Researcher: The target is a phasin family protein from Paracoccaceae: MSSDSTHPDLIAESARSSDRIIDRLSAQQQETLDRMDIAGQALLDGLTVGQREIADFVAERIRRDIETQKALMACRTLDDLRGLQADFMRNAFDQYFSEMARLLDIGRDVLARSAKPPVP

The starting minibinder is: SDDDDDFREAARLMRELIRVDPSLPLLIPAAFSPAASGEERRRLIRAIPRAFRRMGEISRRISR

Predicted complex (target, then binder):
């Protein structure tokens, strides 16, 4: 009563094919997880830098507002006020546009770092 | 009216201009916050030009 060796050979070949498929899927899954981890790290770094940038920006605007209030007390003529207004607006626009550029750069760094594939 | 009235009005407007400024430092970071939803982000981004227009309006009144 000999076993048909064809049947065990088909099972063994099917198992080897399944192992190769599982290995490929596991490698693809690990690559996806690595990309997600890189994106997560980039996001956390961007949040940390962005929060510090925001705090520095707010503090600087408050300092400038206080300085401008003090200067307002010293104004005596309409030309004094117009000069103060011009200086205040110039500084404010320069700082607001610079801040928007810095925040956009932080956002671009996050996107660029999160899109990088892991390279073994 | 006379120069004293113009000076007092310009000084009042300058104080208002300074008061508006702190709202802008909060709008810009909020618009770029990763926690903001897409709808919230669009609303905040539209609010930034409105705040600049308000500052410009006040500034032009001082210059008159």
């Amino acid at each position: 009563m000999s076993s048909d060796s064809t049947h065990p050979d088909l099972i063994a070949e099917s198992a080897r094919s399944s192992d190769r498929i599982i290995d490929r899927l596991s490698a693809q899954q690990q690559e996806t997880l690595d990309r997600m981890d890189i994106a997560g790290q980039a996001l956390l770094d961007g949040l940390t830098v962005g929060q510090r940038e925001i705090a520095d920006f707010v503090a600087e605007r408050i300092r400038r507002d206080i300085e401008t209030q003090k200067a307002l007390m010293a104004c005596r003529t309409l030309d004094d006020l117009r000069g103060l207004q011009a200086d205040f607006m110039r500084n404010a626009f320069d700082q607001y546009f610079s801040e928007m550029a810095r925040l956009l750069d932080i956002g671009r760094d996050v996107l660029a770092r999160s899109a990088k594939p892991p390279v073994p | 009216s006379d120069d004293d009235d113009d000076f007092r009005e310009a000084a009042r407007l300058m104080r208002e201009l300074i008061r508006v400024d702190p709202s802008l430092p909060l709008l810009i970071p909020a618009a770029f916050s990763p926690a903001a939803s897409g709808e919230e982000r669009r609303r905040l981004i539209r609010a930034i030009p409105r705040a600049f227009r308000r500052m410009g309006e006040i500034s032009r009144r001082i210059s008159r």

Modeller: All structures and outcomes here come from computer prediction, with no experimental check.

Researcher: What does F7H+F52W+I62T do to the binder?

Modeller: Binder Phe7 lies against target Cys75, Arg76, Thr77 and Leu81. On the binder's second helix, Phe52 meets target Phe93 and Tyr96, and Ile62 meets target Arg82 and Gln85. The substitutions are predicted to destabilize the complex greatly. The binder cannot be placed reliably, so the cause is unclear, and the starting design stays.

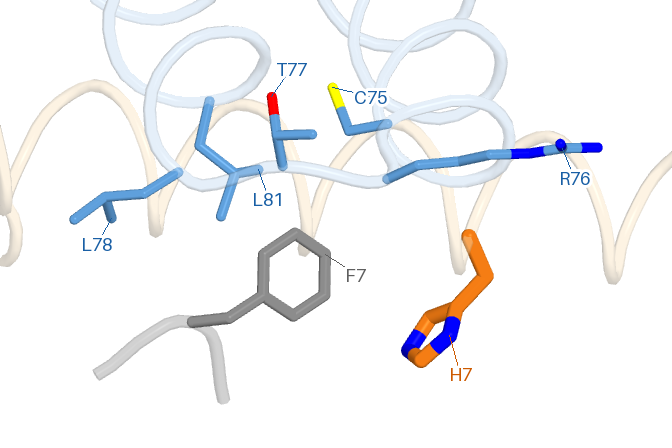
F7H overlaid on the earlier pose near target Cys75, Arg76, Thr77 and Leu81, with the old side chain gray, the new one orange and target residues blue. The close-ups each come from a single predicted structure, whose polar contacts are dashed; a bond that most other predictions lack is treated as absent in the text.

Researcher: And I62Y+S63E? Binder Ile62 rests on target Arg82 and Gln85, which Ser63 only grazes.

Modeller: This pair is predicted to destabilize the complex and is dropped. Again the binding position is uncertain, leaving no contacts to explain the result.

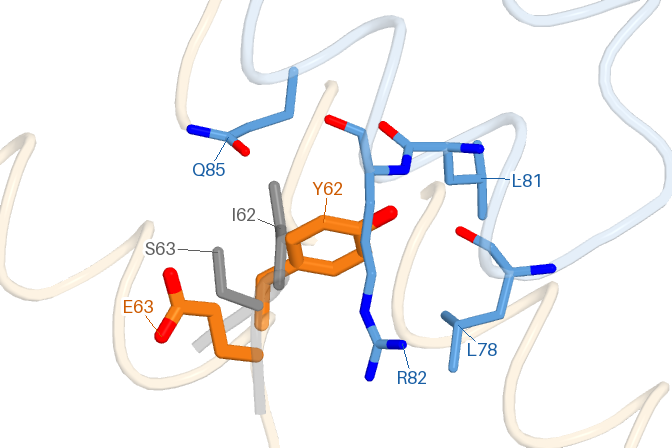
I62Y+S63E overlaid on the earlier pose near target Arg82 and Gln85.

Researcher: What about P22T+L24A+P49I?

Modeller: In the binder's first helix, Pro22 brushes target Asp65 and Leu24 leans on target Tyr96. Pro49, in the second, has no lasting target contact. A large stabilization is predicted, making this the best design so far. Thr22 hydrogen-bonds to Asp65, including through the backbone, Ala24 hardly reaches Tyr96, and Ile49 stays off the target. Binder Phe52 gains target Met100. Removing helical prolines restores backbone NH groups and may help, but no substitution can be credited alone.

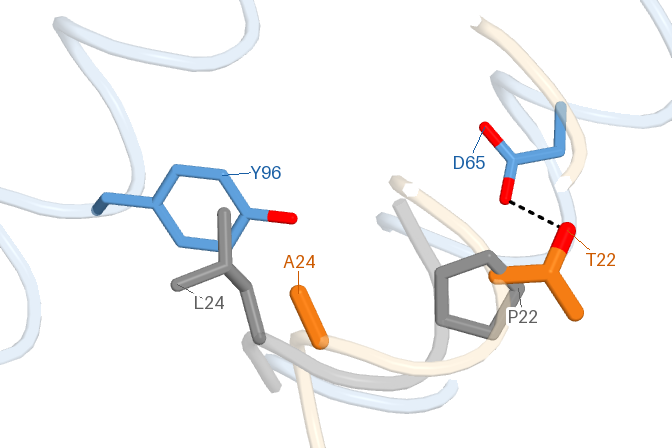
P22T+L24A beside target Asp65 and Tyr96.

Researcher: From there, T22F+I28F? Binder Thr22 bonds to target Asp65, and Ile28 sits against target Tyr96 and Met100.

Modeller: These are predicted to stabilize the complex, and both carry forward. Phe22 keeps the backbone bond and adds packing on target Ile62. Phe28 spreads across target Phe57, Tyr96 and Glu99, though binder Phe52 loses Met100. The rings probably cover more nonpolar surface.

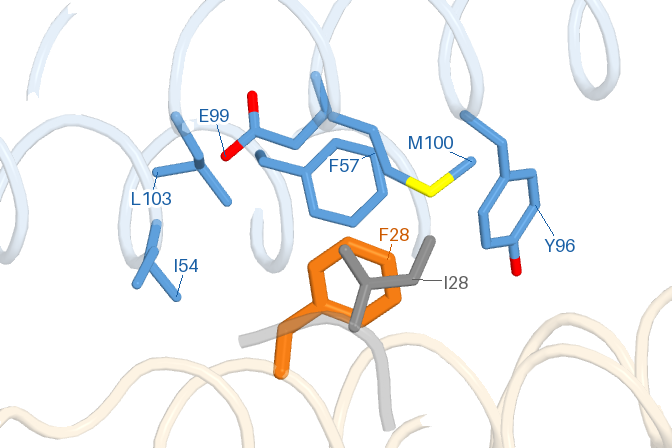
I28F among target Phe57, Tyr96, Glu99 and Met100.

Researcher: How does L26F+F32L compare? Binder Leu26 skims target Val58, while Phe32 contacts target Leu103.

Modeller: The prediction is a less stable complex, so neither is kept. Phe26 reaches target Val58 and Ile62, and Leu32 meets target Ile54 and Leu103. Those added contacts do not explain the loss.

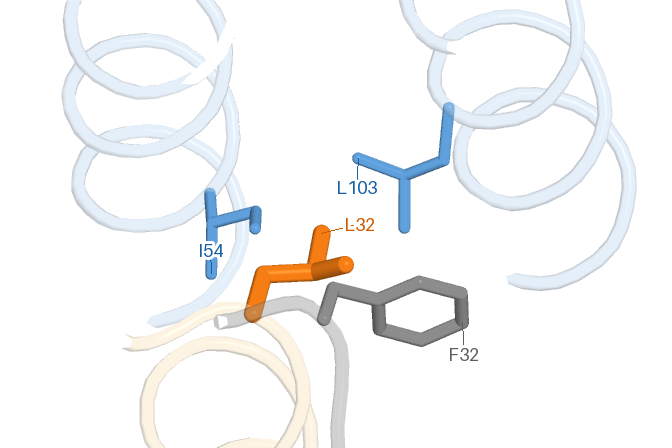
F32L beside target Ile54 and Leu103.

Researcher: What does F28I do alone, where the binder's ring lies on target Phe57, Tyr96 and Glu99?

Modeller: It is predicted to destabilize the complex sharply, so Phe28 stays. Isoleucine retains Phe57 and Tyr96 but not Glu99, and binder Pro34 loses target Leu47. A shorter side chain branching near the backbone probably fits this patch less well.

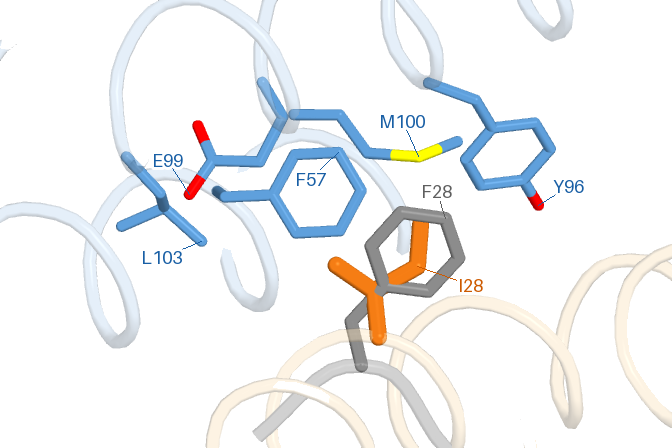
F28I near target Phe57, Tyr96 and Glu99.

Researcher: And F7Y+F22N+R64E?

Modeller: Binder Phe7 lies along the target's Cys75 to Thr77 loop and Leu81, Phe22 meets target Ile62 and Asp65, and terminal Arg64 grazes target Arg82. Predicted stability is about the same, and the best design so far stands. Tyr7 keeps its packing and hydrogen-bonds to the Cys75 backbone. Asn22 bonds to Asp65 but gives up Ile62, Glu64 remains peripheral, and binder Ser63 loses a bond to target Gln85. Gains and losses may cancel.

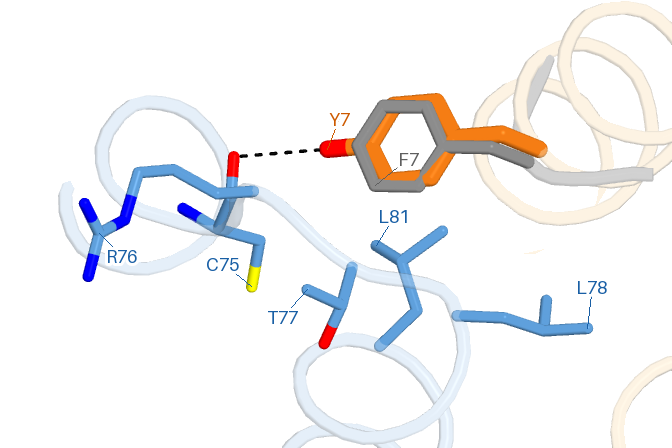
F7Y beside target Cys75, Arg76, Thr77 and Leu81.

Researcher: What happens with D6N+A24P+P29L? Binder Asp6 and Ala24 just brush target Leu78 and Tyr96 respectively, and Pro29 rests on target Ile54.

Modeller: No real change in stability is predicted, and none is adopted. Asn6 stays marginal, Pro24 sits against Tyr96, and Leu29 still meets Ile54. The binder loses Phe22's backbone bond, Phe28's contact with target Glu99 and Pro34's with target Leu47. Helical proline thus seems tolerable at some positions.

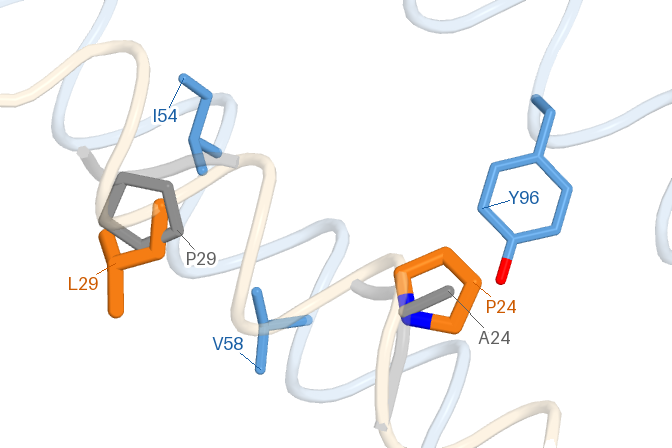
P29L and A24P near target Ile54, Val58 and Tyr96.

Researcher: What about F7A+F28L? Binder Phe7 covers the target loop and Leu81, and Phe28 covers target Phe57, Tyr96 and Glu99.

Modeller: Together they are predicted to destabilize the complex and are set aside. Ala7 scarcely reaches target Leu78 and Leu81, and Leu28 keeps only Phe57. Binder Ala10 and Ala11 settle against Leu81, apparently without making up for the lost coverage.

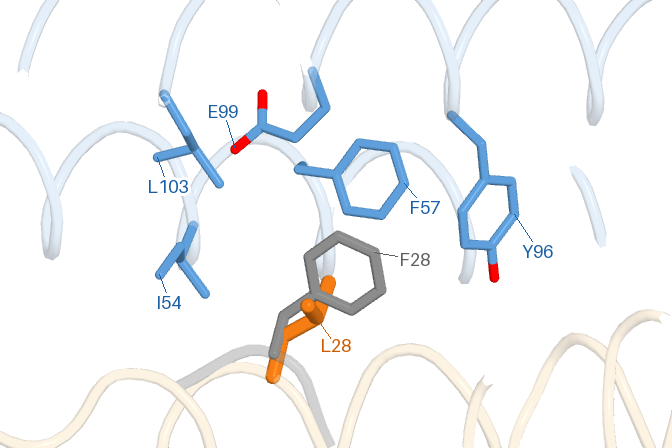
F28L near target Phe57, Tyr96 and Glu99.

Researcher: And F7T+I18T+L26S?

Modeller: Binder Phe7 sits on that same loop, Ile18 nestles against target Asp65, Thr68 and Gln69, and Leu26 skims target Val58. A large destabilization is predicted, so the best design so far remains. No dependable pose emerges. Losing nonpolar bulk along the first helix is a plausible cause, but the effects cannot be separated.

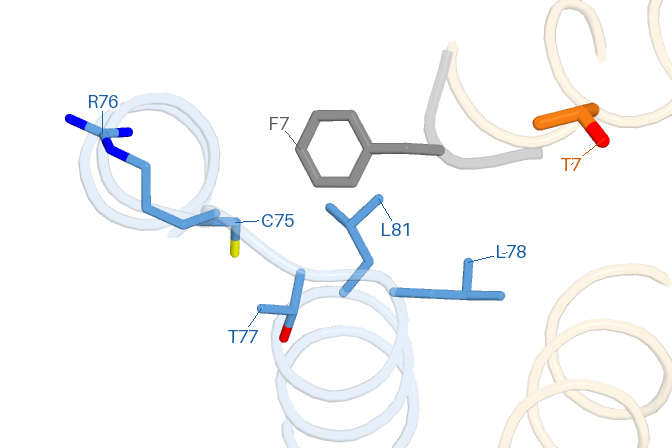
F7T overlaid on the earlier pose near target Cys75, Arg76, Thr77 and Leu81.

Researcher: What does P25A do? Binder Pro25 contacts target Val58, Arg61 and Tyr96.

Modeller: It is predicted to stabilize the complex, giving a new best design so far. Ala25 keeps Arg61 and makes a backbone hydrogen bond to Tyr96, while binder Asp21 gains packing and a backbone bond with that tyrosine too. A small side chain with a free backbone NH probably lets the helix seat more closely.

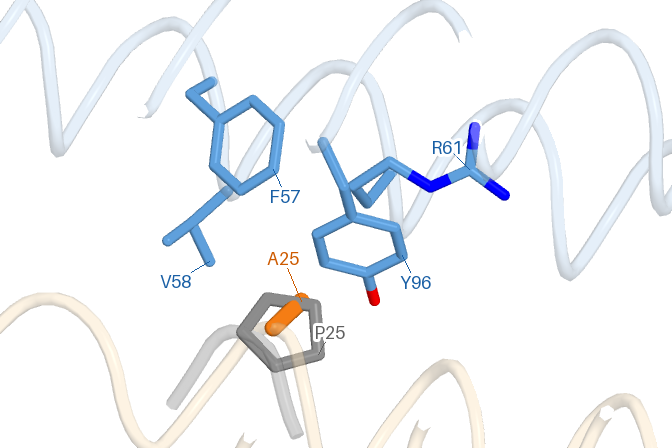
P25A among target Phe57, Val58, Arg61 and Tyr96.

Researcher: On that design, L17S? Binder Leu17 lies against target Phe88 and Met89.

Modeller: The complex is predicted to be far less stable, so leucine stays. The binder adopts a different pose, with Ser17 only grazing target Arg61 and Tyr96. Small, polar serine likely cannot anchor the helix on the hydrophobic patch.

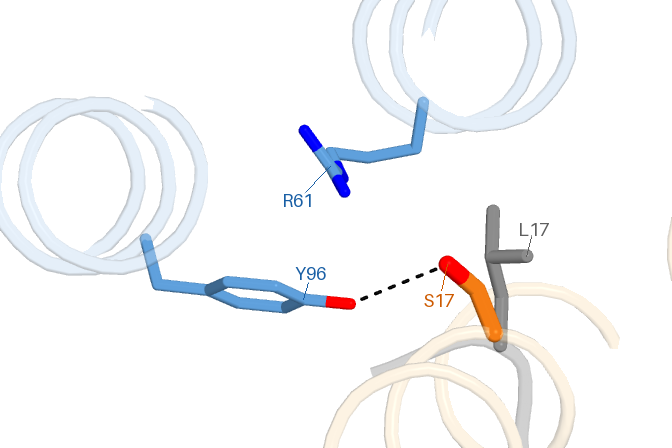
L17S near target Arg61 and Tyr96.

Researcher: How about A10S+F28Q? Binder Ala10 brushes target Leu78 and Leu81, and Phe28 now spans target Phe57, Tyr96, Glu99 and Met100.

Modeller: Predicted stability hardly moves, and the pair is not kept. Ser10 stays marginal and Gln28 makes only glancing contacts. Binder Asp21 loses its packing on Tyr96, and Ser59 its packing on target Met89. The contacts do not explain this tolerance, but a ring at position 28 appears dispensable in this design.

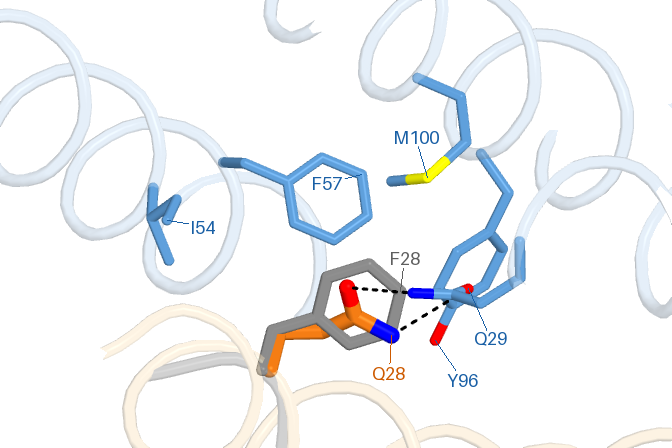
F28Q near target Ile54, Phe57, Tyr96 and Met100.

Researcher: And S63A, where the binder's serine hydrogen-bonds to target Gln85?

Modeller: It is predicted neither to stabilize nor to destabilize the complex appreciably, and serine stays. Ala63 loses the bond and merely skims target Arg82. So close to the chain's end, that bond probably contributes little.

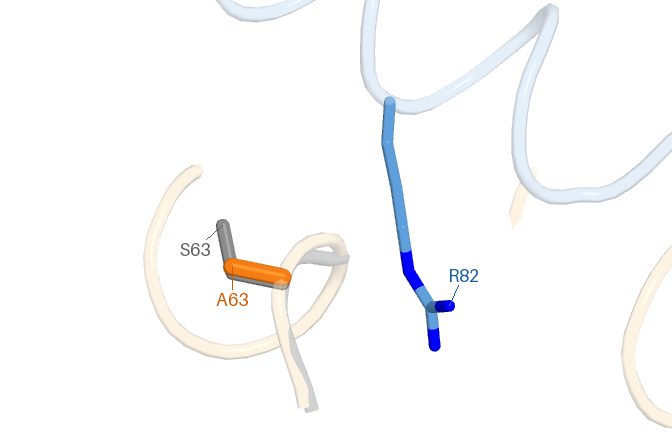
S63A beside target Arg82.

Researcher: What comes of A25H+I62M? Binder Ala25 meets target Arg61 and bonds to Tyr96, while binder Ile62 rests on target Arg82 and Gln85, with a backbone bond to Arg82.

Modeller: Destabilization is predicted, and both are dropped. His25 contacts target Arg61 and Ile62 but loses the Tyr96 bond, and Met62 keeps only Gln85. Binder Asp21 loses packing on target Asp65 and Tyr96, and Ser63 its bond. Histidine may crowd the helix, though methionine could also be responsible.

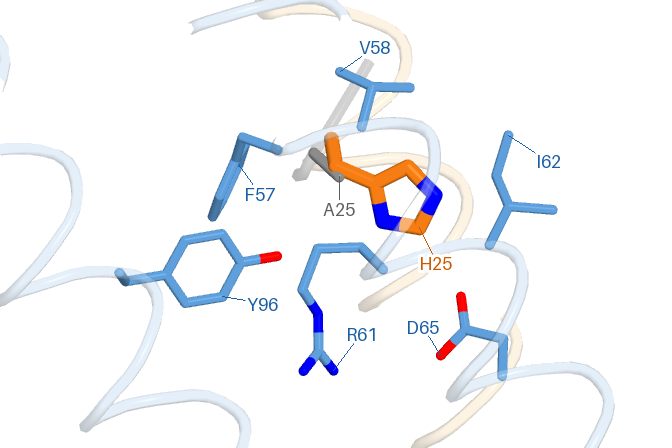
A25H among target Arg61, Ile62, Asp65 and Tyr96.

Researcher: And F7H+F22L+P34M? Binder Phe7 covers the target loop and Leu81, Phe22 meets target Ile62 and bonds to Asp65, and Pro34, in a loop, brushes target Gln51.

Modeller: The complex is predicted to be about equally stable, so nothing carries forward. His7 keeps Thr77 and Leu81, Leu22 makes only light contact, Met34 reaches target Leu47, and binder Ala10 gains Leu81. Histidine's tolerance here suggests that F7H alone may not account for the first design's result.

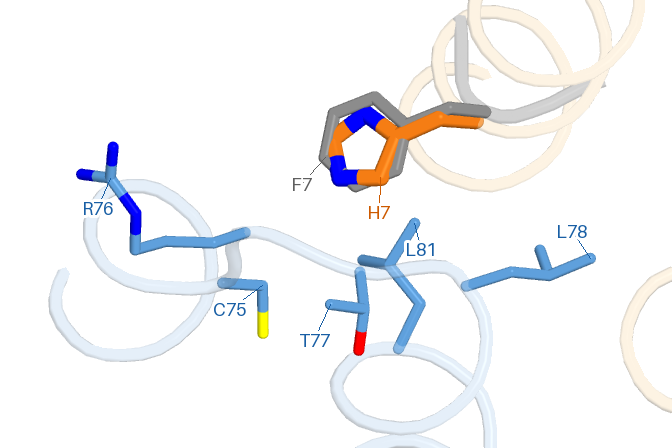
F7H beside target Cys75, Arg76, Thr77 and Leu81.

Researcher: Which design is best overall?

Modeller: The one carrying P22F+L24A+P25A+I28F+P49I, predicted to form a far more stable complex than the start, with a confidently modelled interface: SDDDDDFREAARLMRELIRVDFSAALLFPAAFSPAASGEERRRLIRAIIRAFRRMGEISRRISR

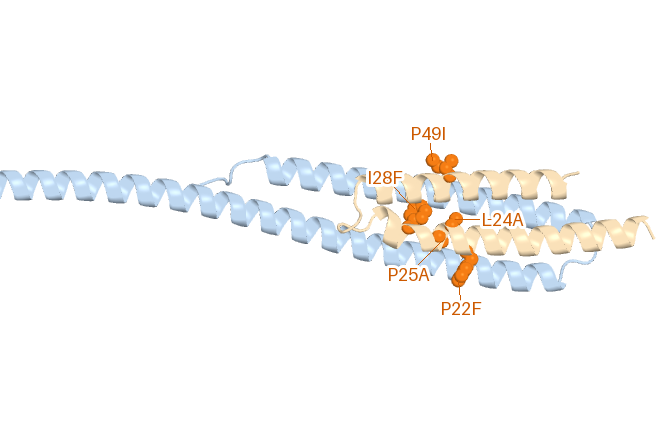
The whole final complex, with the target pale blue, the binder pale orange and side chains that differ from the start as orange spheres.

Researcher: What does this target want from a binder?

Modeller: The predictions favor a nonpolar helical face, with binder Met14, Leu17 and Ile18 around target Phe88. Binder Asp21 forms a salt bridge with target Arg61 and, along with small Ala25, hydrogen-bonds to target Tyr96. Position 7 seems to prefer a ring against the target loop, while position 22 accepts varied side chains. At 28, phenylalanine suits the patch around target Phe57 and Tyr96, though glutamine is tolerated. The second helix adds Phe52 on target Phe93 and Tyr96, Met55 on target Met89, and Ser59 and Ile62 on target Gln85.

The predictions argue against serine at binder position 17, proline at 25 and isoleucine at 28. Shrinking Phe7, enlarging Ala25 and replacing binder Ile62 also look unfavorable, although those substitutions only appear in combination with others.